# Substitutions in a nanobody against a RidA family protein

The surface covered by this nanobody lay on a RidA family protein from Gammaproteobacteria. It combined a loop near the target's N-terminus, one face of a helix, and the loop following that helix.

Target sequence: MQKDIISTDKAPQAIGTYSQAISVMGGTTVYLSGQIPLIPETMEMVEGDISTQIHQVFKNLTAVCEAADGDLNNIVKLNIFLTDLGHFPIVNTIMAQYFAQPYPARAAVGVKELPKAAQVEMDAVFVK

Starting nanobody: QVQLQESGGGLVEAGGSLRLSCLGSGLVSSLINVGWFRQAPGKEREFVASIIILDSITNYADSVKGRFTISRDNAKNTVYLQMSSLKPEDTAVYYCAGELKDLSKVWGQGTQVTVSS

All structures and binding effects were computed, not measured. Residues are numbered sequentially along each chain, not by an antibody scheme. Each candidate was made from, and compared with, the baseline, meaning the best design so far.

## Lys105→Gln

In the binder's CDR3, Lys105 lay against target Ile15 and hydrogen-bonded to target Tyr18. With glutamine there, predicted affinity was higher, and the candidate became the baseline. Gln105 kept the Ile15 contact and hydrogen-bonded to the backbone of target Gln13, while binder Glu99 took over the bond to Tyr18. The neutral amide probably helped by adding an anchor on the loop.

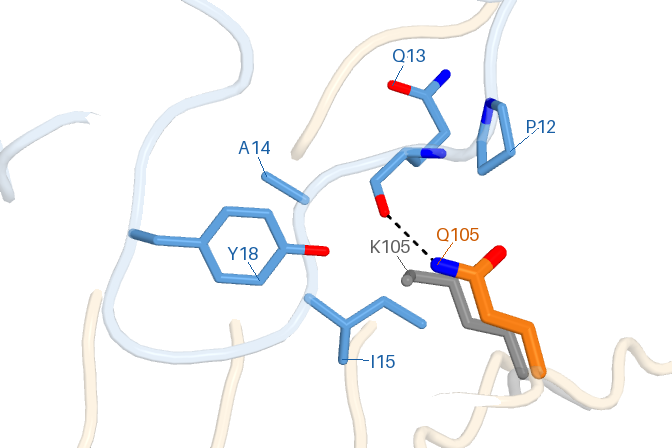
Lys105→Gln, with the old side chain gray, the new one orange, and target residues including Gln13, Ile15 and Tyr18 blue. The close-ups each come from a single predicted structure, whose polar contacts are dashed; the text follows the consensus of the predictions, so the two can differ.

## Ile32→Ala, Val34→Ile and Leu103→Thr

Binder Ile32 rested on target Phe88 and Pro89, binder Leu103 also met Phe88, and binder Val34 grazed target Ile15. Changing all three put the candidate behind in the prediction. It could not be placed reliably, though less hydrophobic cover for the helix is a plausible cause.

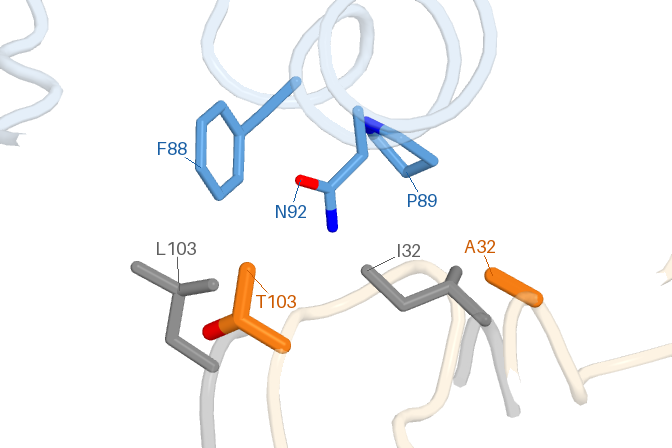
Ile32→Ala and Leu103→Thr beside target Phe88, Pro89 and Asn92.

## Ala97→Ile

Isoleucine replaced CDR3's Ala97, whose methyl group touched target Ile15. The predicted effect was negative, and the binding geometry was uncertain. A branched side chain may have crowded the loop.

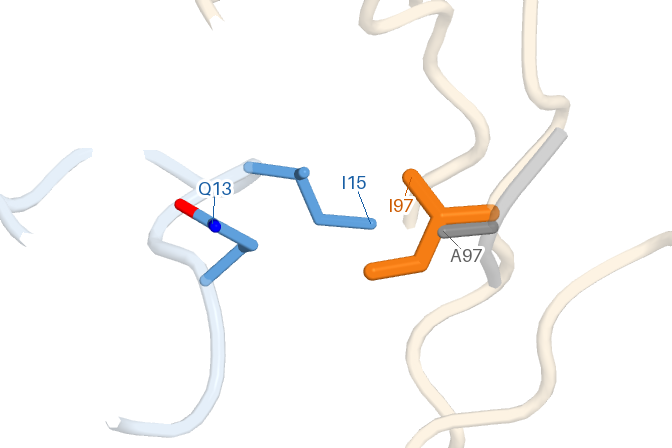
Ala97→Ile near target Gln13 and Ile15.

## Ser50→Asp, Asn59→Ser and Gly98→Ser

Binder Ser50 and Gly98 only brushed target Ile15, whereas binder Asn59 contacted target Gln101 and Tyr103, hydrogen-bonding to the latter. Together, the substitutions were predicted to weaken binding greatly. No dependable arrangement emerged, and the loss could not be assigned to any one change.

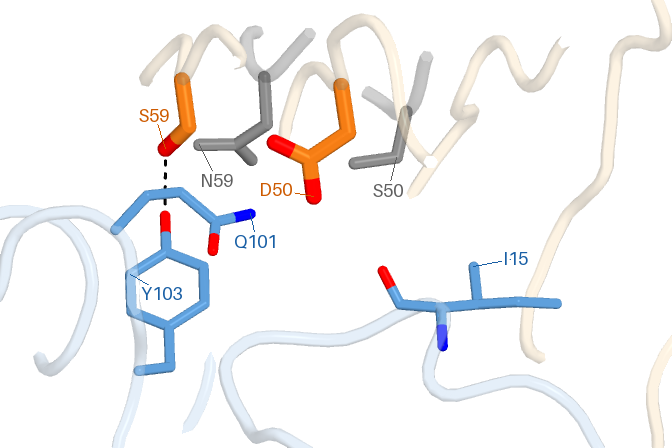
Asn59→Ser and Ser50→Asp with target Ile15, Gln101 and Tyr103.

## Ser50→Asn

Here CDR2's Ser50, at the edge of target Ile15, was changed alone. Predicted affinity was much lower. No trustworthy contacts were available to explain this, but the larger amide may have lacked room.

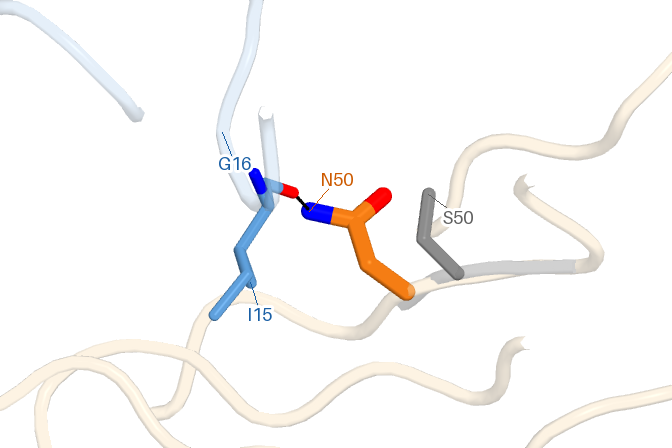
Ser50→Asn near target Ile15 and Gly16.

## Val34→Pro and Ala97→Thr

Both binder residues bordered target Ile15, Val34 loosely and Ala97 closely. The candidate came out far behind in the prediction, without a settled placement. Proline removes a backbone hydrogen-bond donor and may have distorted the nanobody's strand, while threonine may have added crowding.

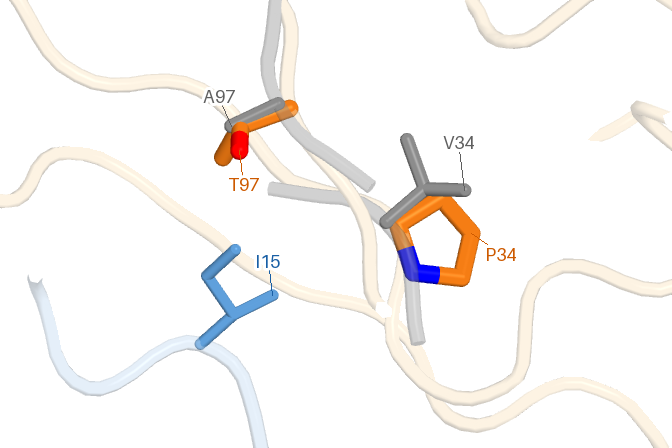
Val34→Pro and Ala97→Thr near target Ile15, with the variant laid onto the earlier design's pose.

## Ile57→Ser

Ile57 in CDR2 leaned on target Ala96. Replacing it with serine left predicted affinity about the same, and the baseline was kept. Ser57 had no consistent target partner, suggesting that this contact contributed little.

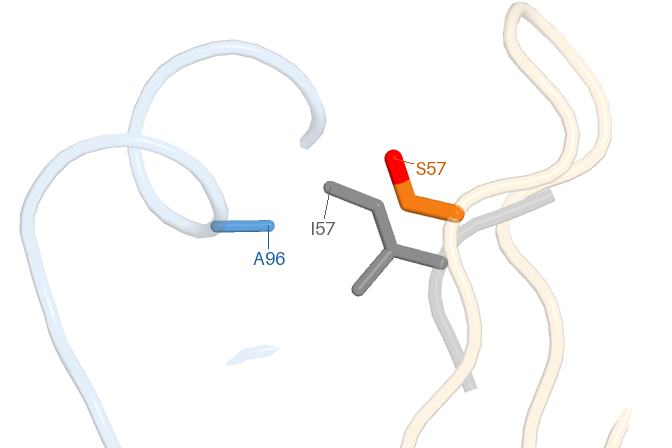
Ile57→Ser beside target Ala96.

## Gln105→Arg

Binder Gln105 held the backbone of target Gln13 and touched target Ile15. Arginine was predicted to weaken binding, and its contacts could not be established. As with the original lysine, a long, positive side chain seemed less suitable than glutamine.

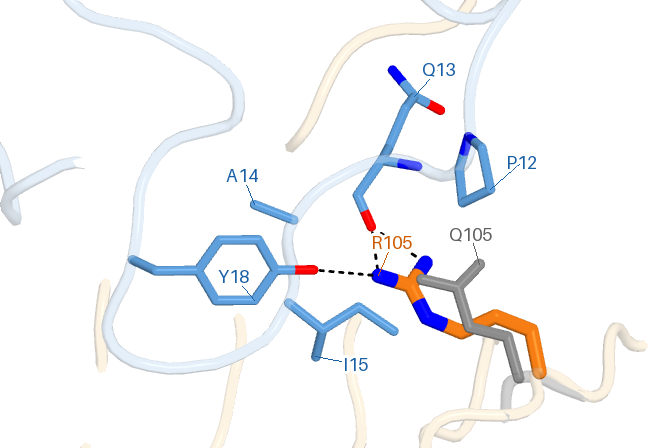
Gln105→Arg with target Gln13, Ile15 and Tyr18.

## Gly98→Asp and Leu103→Phe

In CDR3, Gly98 skimmed target Ile15 and Leu103 sat against target Phe88. The predicted effect of replacing both was negative, with no reliable model of the complex. Either a charge near the nonpolar Ile15 or a rigid ring beside Phe88 could have been responsible.

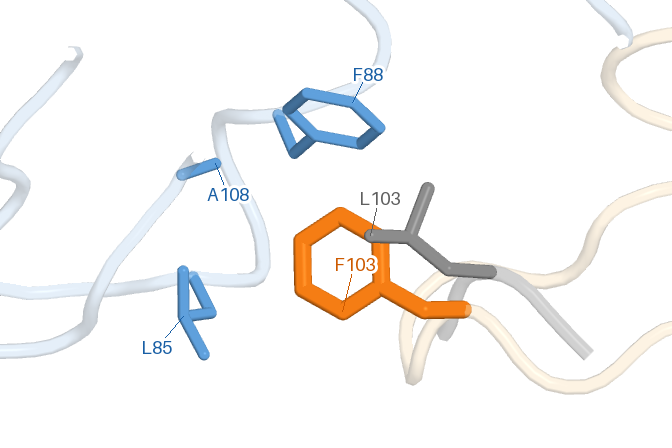
Leu103→Phe with target Leu85, Phe88 and Ala108.

## Gly35→Met

Binder Gly35 made only glancing contact with target Ile15. Methionine left the candidate far behind in the prediction, its position on the target unresolved. Glycine, having no side chain, may have left space that Ile15 needed.

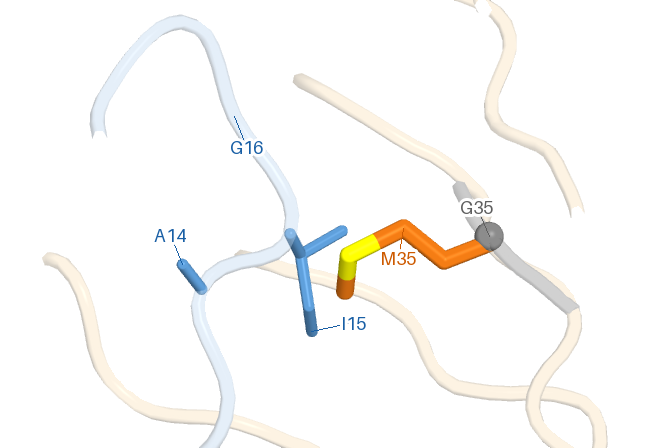
Gly35→Met near target Ala14, Ile15 and Gly16, with the variant laid onto the earlier design's pose.

## Asp55→Pro

Asp55 in CDR2 lay against Thr93 on the target helix. Proline was predicted to strengthen binding and was carried forward. It only brushed target Thr93, Ala96 and Gln97, but binder Ile52 gained contacts with target Gly16 and Ala96, while binder Ile32 lost target Pro89. Removing the charge or reshaping CDR2 may have improved the fit.

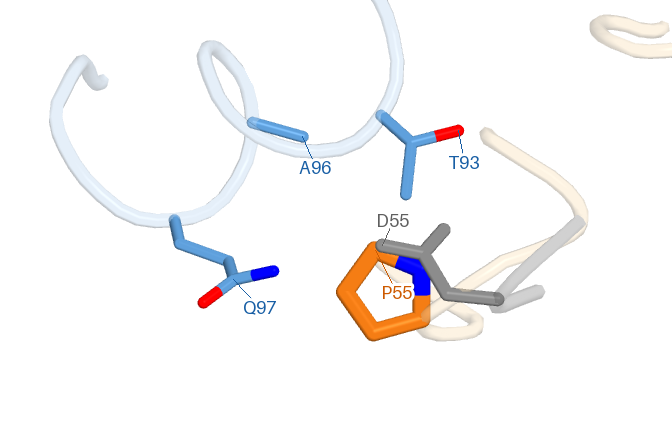
Asp55→Pro beside target Thr93, Ala96 and Gln97.

## Gln105→Arg with Pro55 present

On the new baseline, binder Gln105 still bonded to the backbone of target Gln13 and touched target Ile15. With arginine, predicted affinity was much lower. No credible geometry emerged, but the repeated loss supported a preference for the smaller, neutral amide.

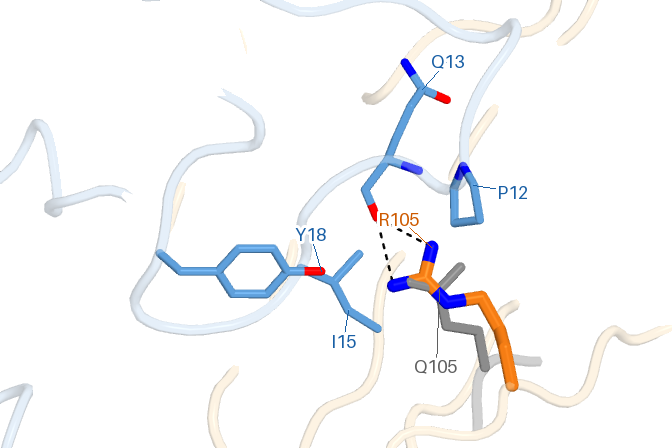
Gln105→Arg among target Pro12, Gln13, Ile15 and Tyr18.

## Ser30→Arg, Pro55→Gly and Gln105→Asn

In the binder, Ser30 had no stable target contact, Pro55 grazed the target helix, and Gln105 engaged target Gln13 and Ile15. The combined predicted effect was negative. Neither Arg30 nor Gly55 held the target, and Asn105 kept Ile15 but lost the backbone bond, perhaps for lack of reach. Glycine's flexibility or contact shifts elsewhere could also have mattered.

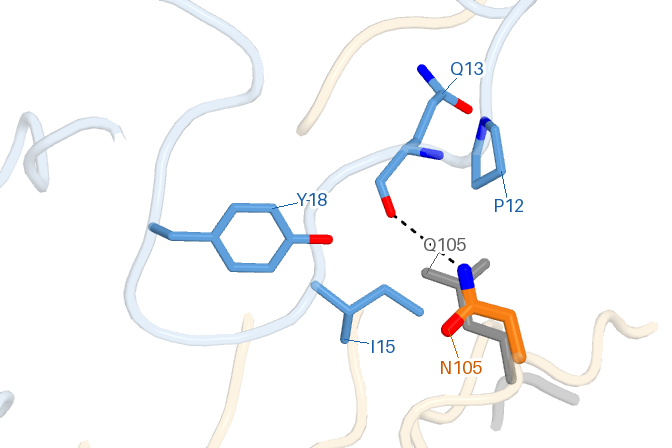
Gln105→Asn with target Gln13, Ile15 and Tyr18.

## Ala97→Leu

Binder Ala97, in contact with target Ile15, became leucine. This candidate came out behind in the prediction. Leu97 reached both Gln13 and Ile15 of the target, but despite some gains elsewhere, binder Ile32, Ile52 and Ile57 each lost a contact. As with isoleucine, extra bulk probably disturbed the fit.

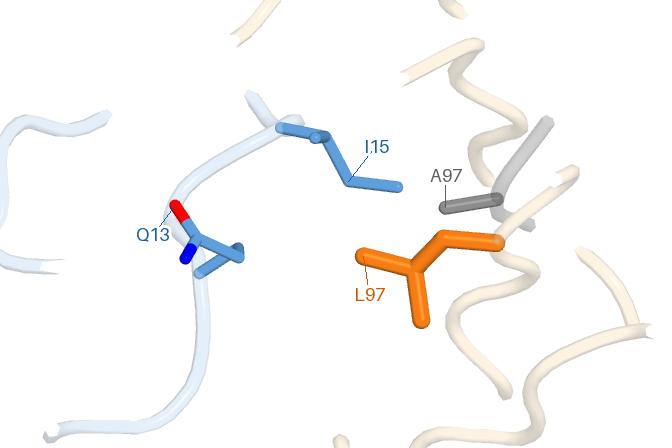
Ala97→Leu beside target Gln13 and Ile15.

## Ile32→Leu

Ile32 in CDR1 now rested on target Asn92. The predicted effect of leucine was positive, and it entered the baseline. Leu32 spanned target Pro89 and Asn92, and binder Arg45 gained a hydrogen bond to target Gln13. Moving the branch point outward apparently suited the helix surface.

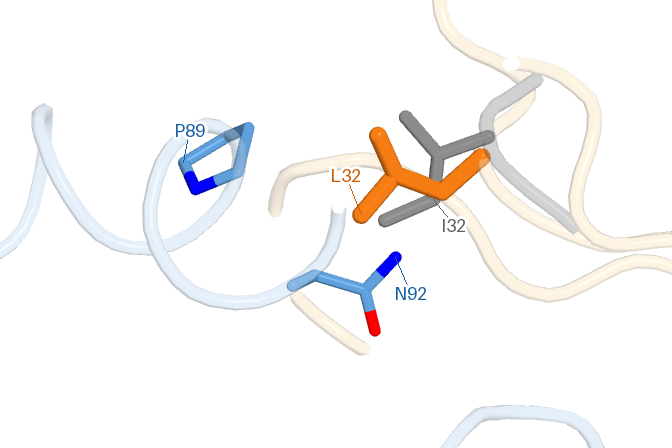
Ile32→Leu with target Pro89 and Asn92.

## Asn33→Asp and Ile57→Val

Binder Asn33 touched target Ile15 and Gly16 and hydrogen-bonded to target Asn92, while binder Ile57 met target Ala96. The double substitution came out ahead in the prediction and was retained. The contacts were unchanged and did not explain the gain, although a carboxylate can accept a stronger hydrogen bond than an amide.

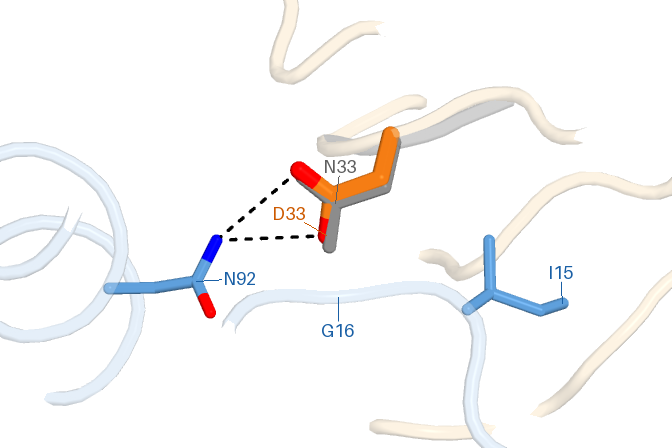
Asn33→Asp near target Ile15, Gly16 and Asn92.

## Ser30→Arg, Pro55→Ile and Leu103→Met

Binder Ser30 still lacked a steady partner, Pro55 now lay on target Ala96, and Leu103 touched target Phe88. With all three replaced, predicted affinity was higher, giving a new baseline. Ile55 met target Thr93, and Met103 bridged target Tyr18 and Phe88. Arg30 remained unengaged, and binder Ile52 lost target Gly16. Better nonpolar packing was a plausible reason, though no substitution was isolated.

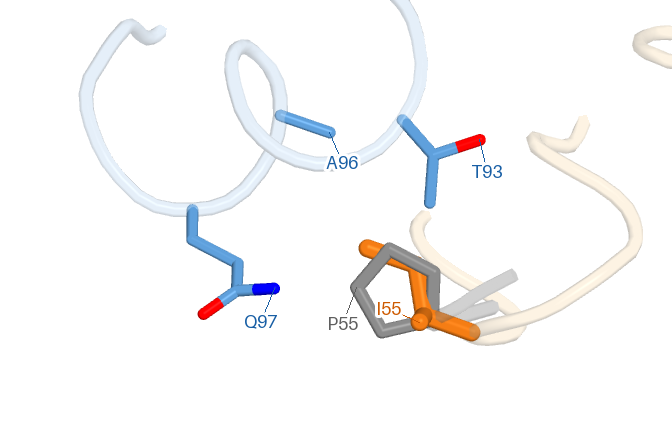
Pro55→Ile beside target Thr93, Ala96 and Gln97.

## Asn59→Glu and Gly98→Phe

Binder Asn59 lay against target Gln101 and bonded to target Tyr103, while binder Gly98 grazed target Ile15. The pair was predicted to weaken binding sharply. Both new residues kept those contacts, but binder Val57 lost target Ala96, and binder Tyr60 lost its backbone hydrogen bond to target Gln101. The added charge, the bulky ring, or both may have displaced the binder.

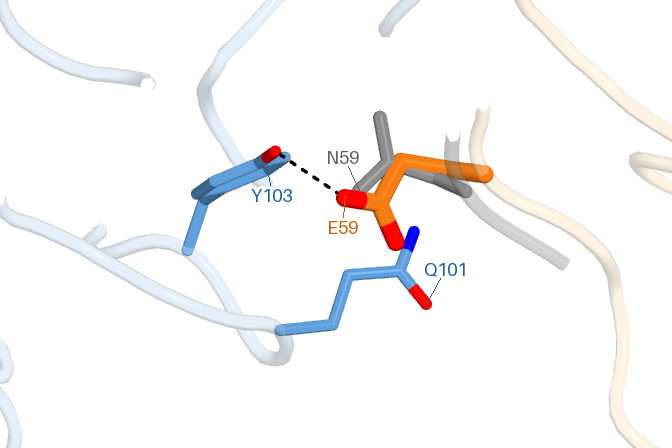
Asn59→Glu with target Gln101 and Tyr103.

## The resulting design

The best design carried Ser30→Arg, Ile32→Leu, Asn33→Asp, Asp55→Ile (by way of proline), Ile57→Val, Leu103→Met and Lys105→Gln. It came out far ahead of the start in the prediction, with a confidently modelled interface.

Final sequence: QVQLQESGGGLVEAGGSLRLSCLGSGLVSRLLDVGWFRQAPGKEREFVASIIILISVTNYADSVKGRFTISRDNAKNTVYLQMSSLKPEDTAVYYCAGELKDMSQVWGQGTQVTVSS

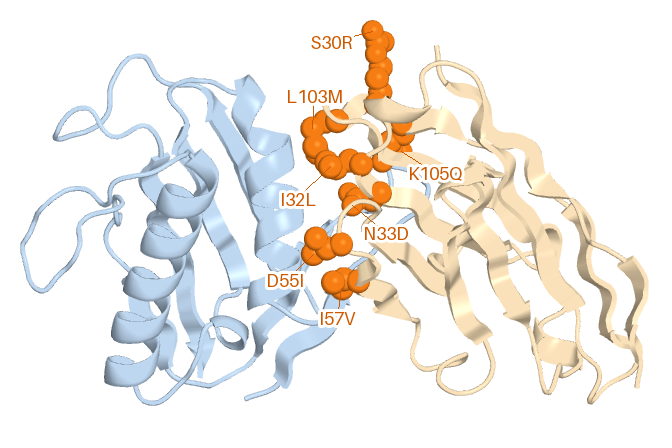
The whole final complex, with the target pale blue, the binder pale orange, and side chains that differ from the start as orange spheres.

## What the predictions favored on this target

The interface centered on target Ile15, surrounded by binder Asp33, Phe37, Ala97, Glu99 and Gln105. Hydrogen bonds secured that loop, from binder Gln105 to the backbone of target Gln13, from Glu99 to target Tyr18, and from framework Glu44 and Arg45 to target Asp9. Across the site, binder Asn59 and Tyr60 bonded to target Tyr103 and Gln101, respectively.

Along the helix, the predictions favored nonpolar binder side chains around the bond from Asp33 to target Asn92. Leucine at 32 was supported on its own, whereas Asp33, Ile55, Val57 and Met103 were supported only in combinations. Position 57 also tolerated serine.

The predictions argued against lysine or arginine at binder position 105 and against enlarging the small binder residues around target Ile15: Gly35, Ser50, Ala97 and, less certainly, Gly98. The favored binder left room for Ile15, hydrogen-bonded to its loop, and covered the neighboring helix with nonpolar side chains.